Student: What is the target, and where does the binder sit on it?

Tutor: It is an alpha/beta fold hydrolase from Yersinia pestis, possibly just one domain of it. The site combines largely hydrophobic strands with neighbouring helices and loops. All structures and outcomes here come from computation, and none from measurement.

Student: The target sequence is: MTTLACRKLAPHPESPRHQHAGPWLVWLHGLLGSGQDWLPVAQLCGDYPSLLIDLPGHGQSVSLSADGFADISRQLSQTLQANGIREYWLAGYSLGGRIAIYHACYGRHHGLQGLLVEGGNLGLENAELRQARVQQDRQWA

The starting design, a 65-residue minibinder, is: MKLRAYRYNKKTGELKLVAEIEAEGDERKEAGKFLLTIIELFEESKKSSPDAEPNLYVIIEVEDD

Folding the sequences together gives this model.
Amino acid sequence: MTTLACRKLAPHPESPRHQHAGPWLVWLHGLLGSGQDWLPVAQLCGDYPSLLIDLPGHGQSVSLSADGFADISRQLSQTLQANGIREYWLAGYSLGGRIAIYHACYGRHHGLQGLLVEGGNLGLENAELRQARVQQDRQWA
Amino acid sequence: MKLRAYRYNKKTGELKLVAEIEAEGDERKEAGKFLLTIIELFEESKKSSPDAEPNLYVIIEVEDD
């Protein structure tokens, strides 16, 4: 079981949702970045709790490795579970966006309500999401 | 920068465009603000139709026309 280094941000105390258990906003940085990269945006979104992730090989996860996107998606799921996160949205920049899409399409994404992909340079709108539908149907059988 | 929010039906694979904005200035912060708007739309949808089949919302950056 491998969990990624992460930082929790509570909702702002003045937020009407400060006692709300979720949904959590889970932020995935790009290559050569860290969870710190999303901090200003997560603070802007302080009506909701946030989890800032350090992906394998980055930030405080520098000693962790992953064998491809499937392994990263698995580590992400384990990290969310370890933090008690049941309902969440993923936000990802570039590499983090690709991981978010992979997780939504192929991962164990129970509780995922939506995702934001920025800077990903991917024509990902229909093709990959439709692939996930087909793959889920096979596994459902 | 242009952002589009789609509602994705996980059972049918259908993507339906539900909102679009053109963002100026700090792209990451504008994406965050749009994310909050879409989350609020999702939460209101749950109140109105609690038995409705769950959908996944997808917000992506797209190139201008």

Round 1 makes L56S and Y57I in the binder's third strand. What happens?

Tutor: Beforehand, L56 lies against target residues L112 through L115, while Y57 touches W89 and forms backbone hydrogen bonds with Q113 and L115. Computed binding goes up, and this becomes the working design. The binder shifts: S56 has no lasting contact, I57 meets Q113, and binder V58 takes over the place beside W89. The strand may sit better this way, though neither change can be credited alone.

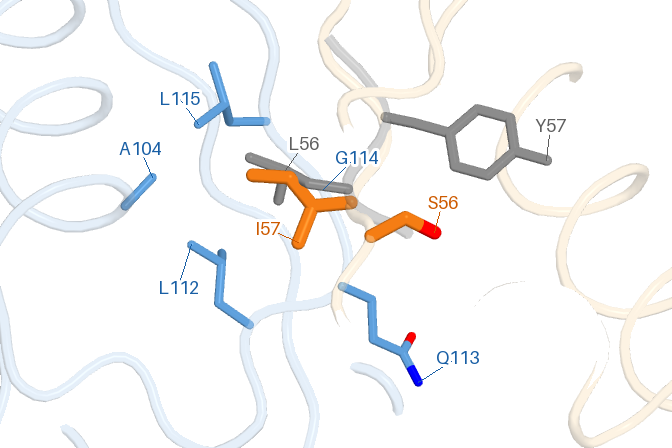
L56S and Y57I near target L112, Q113 and L115, with old side chains gray, new ones orange and target residues blue. Each close-up shows one of several predicted models, with close polar atoms joined by dashes; the description keeps to bonds found in a majority of the models.

Student: Round 2 tries E14Y in the second strand and F42Q in the helix.

Tutor: E14 has no regular partner on the target, whereas F42 rests on target W89 and Q113. The result is a large predicted loss. The binder moves, and neither new side chain holds a contact. Losing the ring beside W89 is the likelier cause.

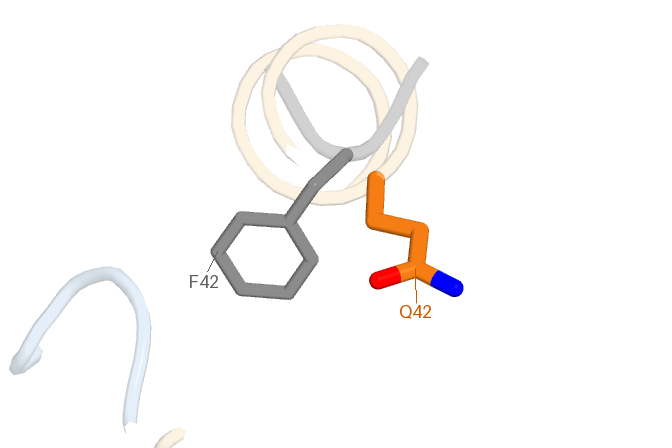
F42Q, with no target residue near enough to be drawn.

Student: What about I39F and F42S, both in the helix, in round 3?

Tutor: I39 touches target Y48 and W89, and F42 touches W89 and Q113. Predicted binding is far weaker. The variant cannot be placed reliably, so its contacts are unknown. Crowding at 39, the missing ring at 42, or both could be responsible.

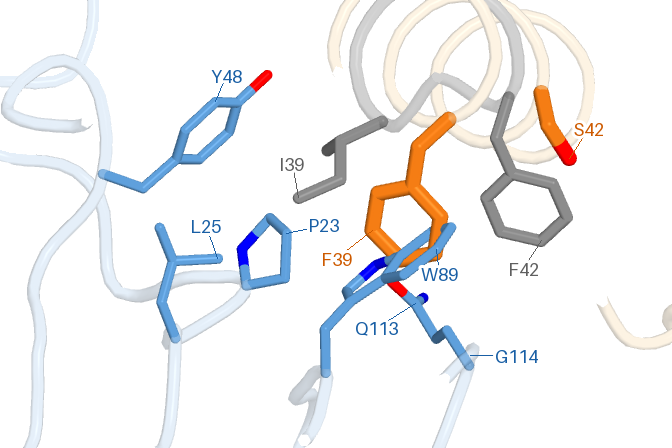
I39F and F42S laid onto the earlier pose, near target Y48, W89 and Q113.

Student: Round 4 pairs F42Y with V58F.

Tutor: Both old side chains lean on target W89; F42 also meets Q113, and the V58 backbone bonds to Q113 and L115. The prediction is essentially level, so the working design stays. Both replacements keep those contacts, which suggests that tyrosine can serve as the ring at 42 and that 58 has room for a larger hydrophobic group.

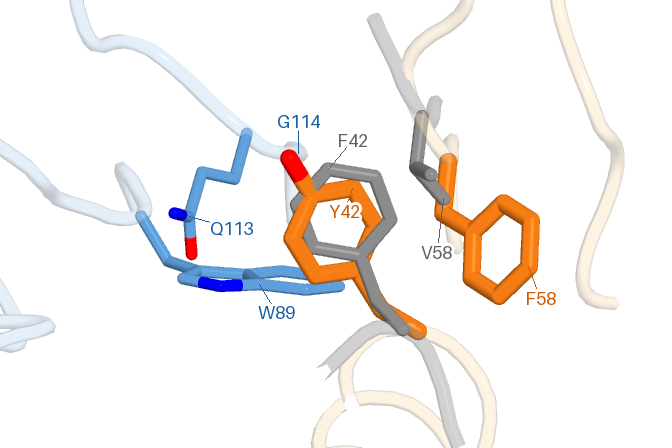
F42Y and V58F beside target W89, Q113 and G114.

Student: And round 5, with E27L in the helix and I57V?

Tutor: E27 lies against target E118, acid beside acid, and I57 contacts Q113. Computed binding hardly moves. L27 and V57 keep the same partners, while binder R28 loses target Y93. Removing the like charge brings no evident benefit in this pairing, and valine seems adequate at 57.

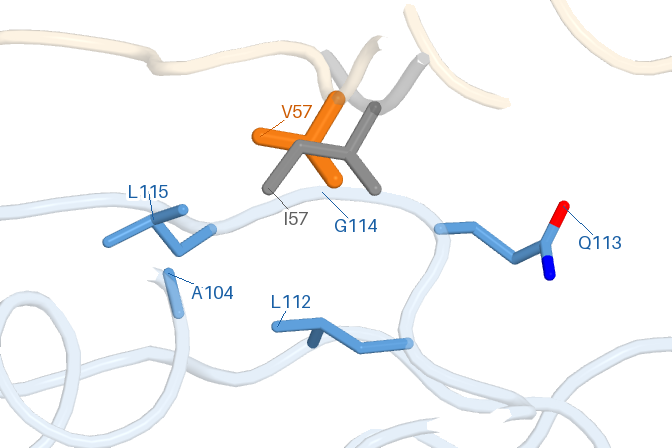
I57V near target L112, Q113 and L115.

Student: Round 6 brings L15M in the second strand and A31G in the helix.

Tutor: L15 only grazes target Q136, and A31 sits against L116. The predicted effect is neutral. M15 reaches target L129, G31 retains only faint contact, and binder R28 loses its salt bridge to E118. Small gains and losses may cancel.

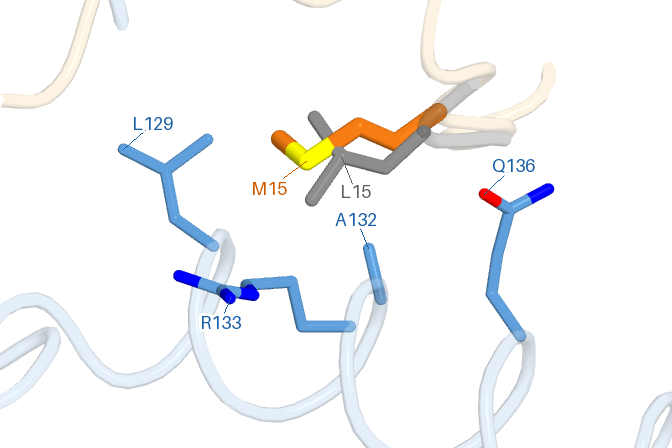
L15M near target L129, A132, R133 and Q136.

Student: How do E14S and K29N fare in round 7?

Tutor: E14 makes no consistent contact, and K29, in the helix, touches target L44. Predicted binding is about the same. S14 stays unengaged and N29 still meets L44, so that contact apparently needs neither lysine's length nor its charge.

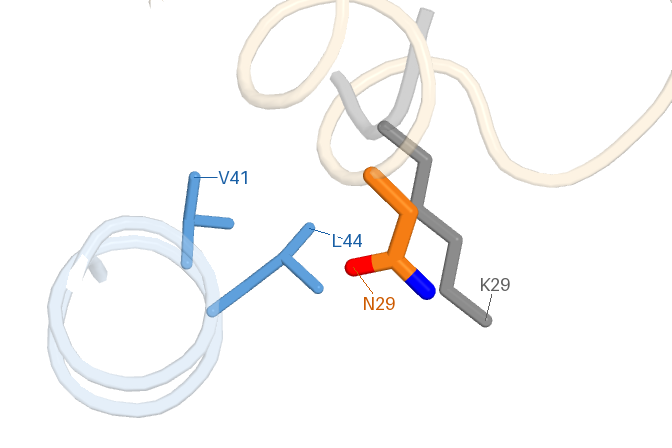
K29N beside target V41 and L44.

Student: Round 8 combines R28E with V58M.

Tutor: From the helix, R28 lies along target W38, V41 and Y93, hydrogen-bonds to the D37 backbone and forms a salt bridge with E118. V58 rests on W89. The variant comes out level in the prediction. M58 preserves valine's contacts, but E28 keeps only V41 and puts a negative charge near E118. The contacts don't explain why this costs so little.

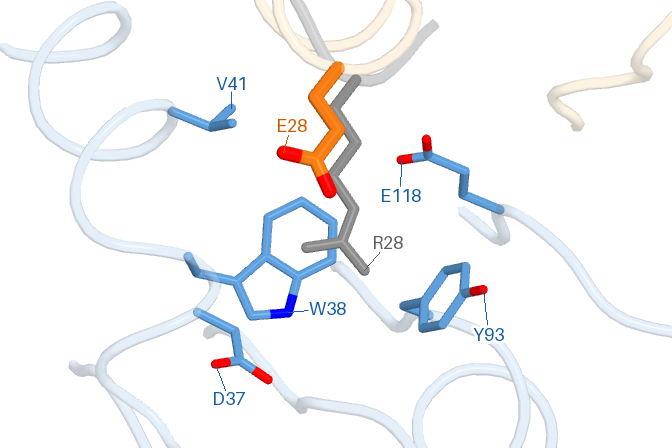
R28E among target D37, W38, V41, Y93 and E118.

Student: Round 9 puts two methionines in the helix, I39M and K46M.

Tutor: I39 contacts target Y48 and W89, while K46 just brushes E87 and Q113. There is no clear predicted gain or loss. M39 keeps both aromatic partners and adds target L25, and M46 has no stable contact. A flexible aliphatic chain seems to fit at 39 about as well as isoleucine.

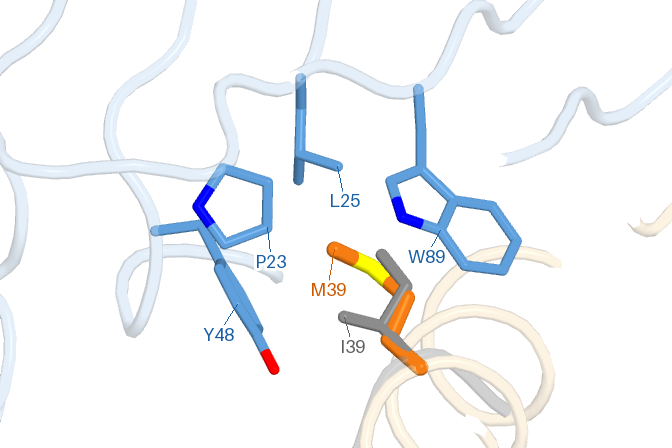
I39M near target P23, L25, Y48 and W89.

Student: What do G32M and I39Y do in round 10?

Tutor: G32, also in the helix, lightly touches target V41 and C45, and I39 has its Y48 and W89 contacts. Computed binding goes down sharply, leaving no trustworthy model of the complex. Both variants with a ring at 39 fare badly, hinting at limited space, but methionine in place of tiny glycine could also crowd the interface.

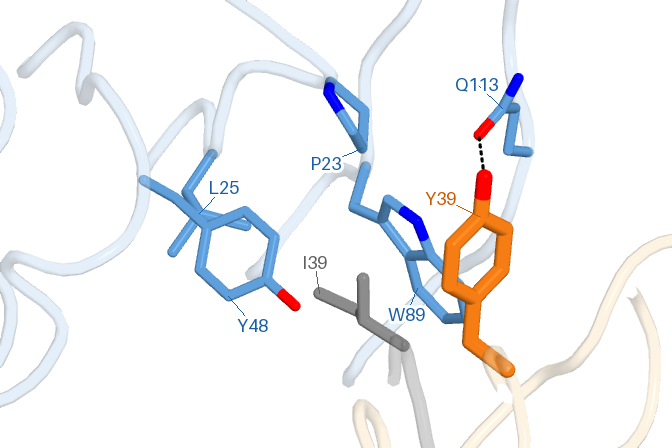
I39Y with target L25, Y48 and W89.

Student: Round 11 tries R28E with E14H.

Tutor: E14 is unengaged, and R28 has its network around target W38, Y93 and E118. The predicted effect is negative. H14 finds no steady partner, and E28 loses arginine's contacts while sitting near E118. Repulsion may contribute, but R28E is tolerated in round 8, so the accompanying changes probably matter too.

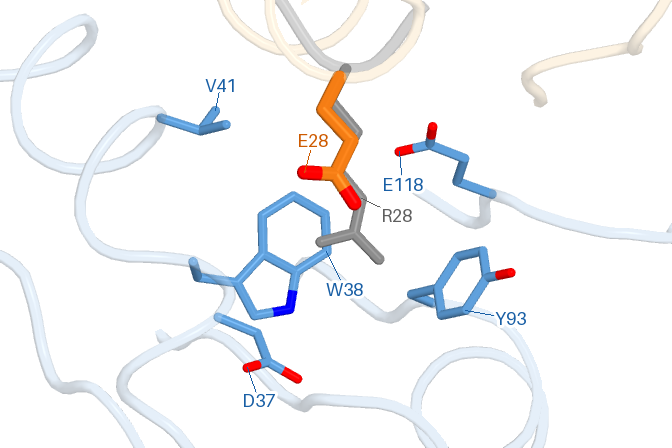
R28E near target W38, Y93 and E118.

Student: In round 12, the helix gets R28K and E43V.

Tutor: R28 has that same network, and E43 skims target P23, Y48 and Q113. Computed binding holds steady. K28 still lies along W38, Y93 and E118, without the salt bridge or backbone bond, and V43 makes only glancing contacts. Arginine's polar interactions therefore look dispensable.

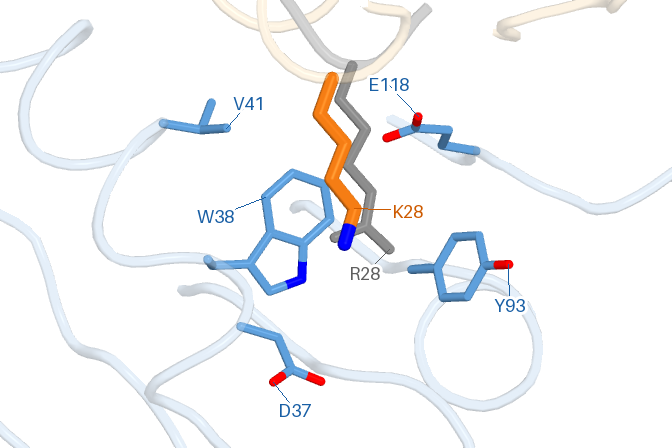
R28K among target D37, W38, V41, Y93 and E118.

Student: Round 13 makes K46L and I57A.

Tutor: K46 is at the fringe of target E87 and Q113, and I57 rests against Q113. This pair comes out far behind in the prediction, with no dependable placement. Since methionine at 46 and valine at 57 are tolerated, alanine may be too small to seat the strand, although leucine at 46 cannot be cleared.

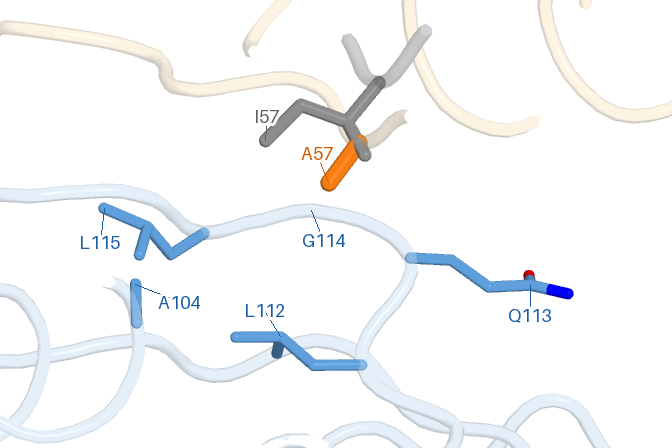
I57A with target A104, L112, Q113 and L115.

Student: What about L36M in the helix and V58K in round 14?

Tutor: L36 contacts target C45 and Y48, and V58 lies on W89 with its backbone paired to the target. Predicted binding is much weaker. The binder shifts and M36 trades Y48 for D47, while K58 keeps valine's contacts. A charge in the hydrophobic surroundings of W89 may be costly, as may losing the Y48 contact.

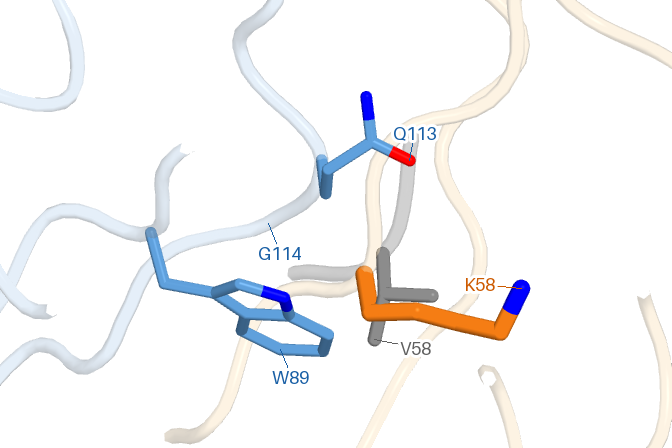
V58K beside target W89, Q113 and G114.

Student: Round 15 pairs E27R with F42Y.

Tutor: E27 sits by the like-charged target E118, and F42 lies on W89 and Q113. There is a predicted gain, and both changes enter the working design. R27 forms a salt bridge with E118, and Y42 keeps the ring's contacts. Elsewhere, binder L15 meets target L129, and binder E43 replaces E40 in pairing with target R17. Charge reversal is the likely driver, given the level result with F42Y in round 4, but neither change is tested alone.

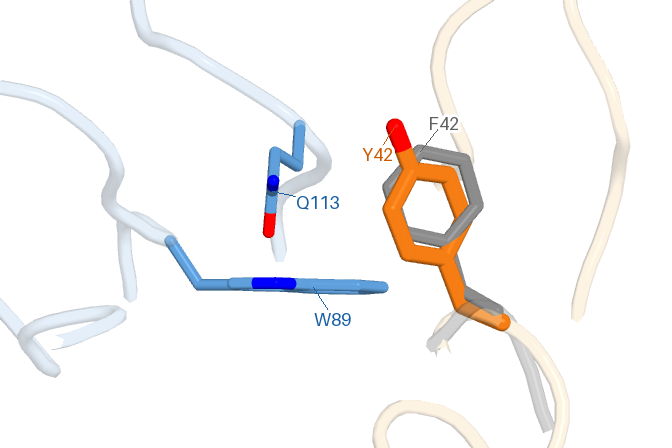
F42Y beside target W89 and Q113.

Student: Round 16 applies L15M and R27P to that design.

Tutor: L15 now touches target E125 and L129, and R27 pairs with E118. The prediction is little changed, so neither is kept. M15 only brushes N126 and L129, and P27 scarcely reaches E118. The contacts don't account for this tolerance, which cautions against crediting the previous gain to the salt bridge alone.

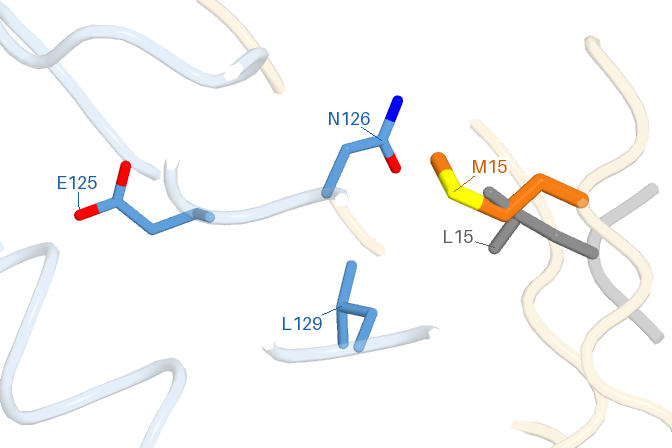
L15M near target E125, N126 and L129.

Student: Which design is best overall?

Tutor: The one from round 15, carrying E27R, F42Y, L56S and Y57I. Its predicted binding is far stronger than the starting design's, and its interface is modelled with confidence. Its sequence is: MKLRAYRYNKKTGELKLVAEIEAEGDRRKEAGKFLLTIIELYEESKKSSPDAEPNSIVIIEVEDD

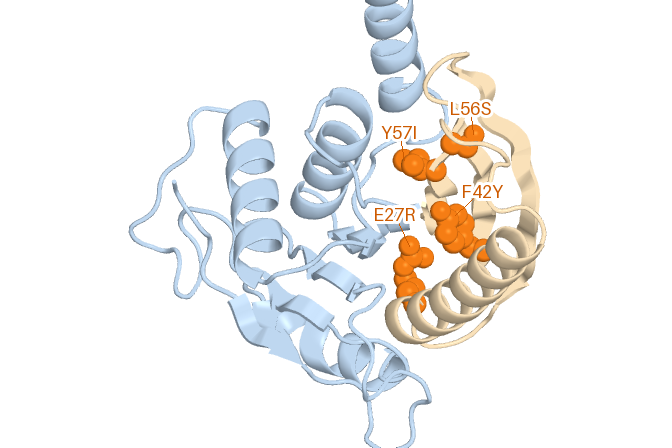
The whole final complex, with the target pale blue, the binder pale orange and side chains that differ from the start as orange spheres.

Student: So what does this target want from a binder?

Tutor: The predictions favor a paired strand beside a hydrophobic helix face. Binder V58, I60 and V62 make backbone hydrogen bonds along target Q113, L115 and V117. Binder L35, I38, I39, Y42 and V58 surround target W89, while L36 and I39 cover Y48.

Because changes come in pairs, the side-chain preferences are inferences. They point to phenylalanine or tyrosine at binder position 42, isoleucine or methionine at 39, isoleucine or valine at 57 alongside serine at 56, and a hydrophobic residue at 58. Near target E118, the best design has arginines at 27 and 28, though neither salt bridge appears essential.

The predictions argue against small or polar replacements for the ring at 42, rings at 39, alanine at 57 and lysine at 58. Their companion changes, especially bulk at 32 and methionine at 36, also deserve caution, as, less firmly, do acidic side chains facing E118.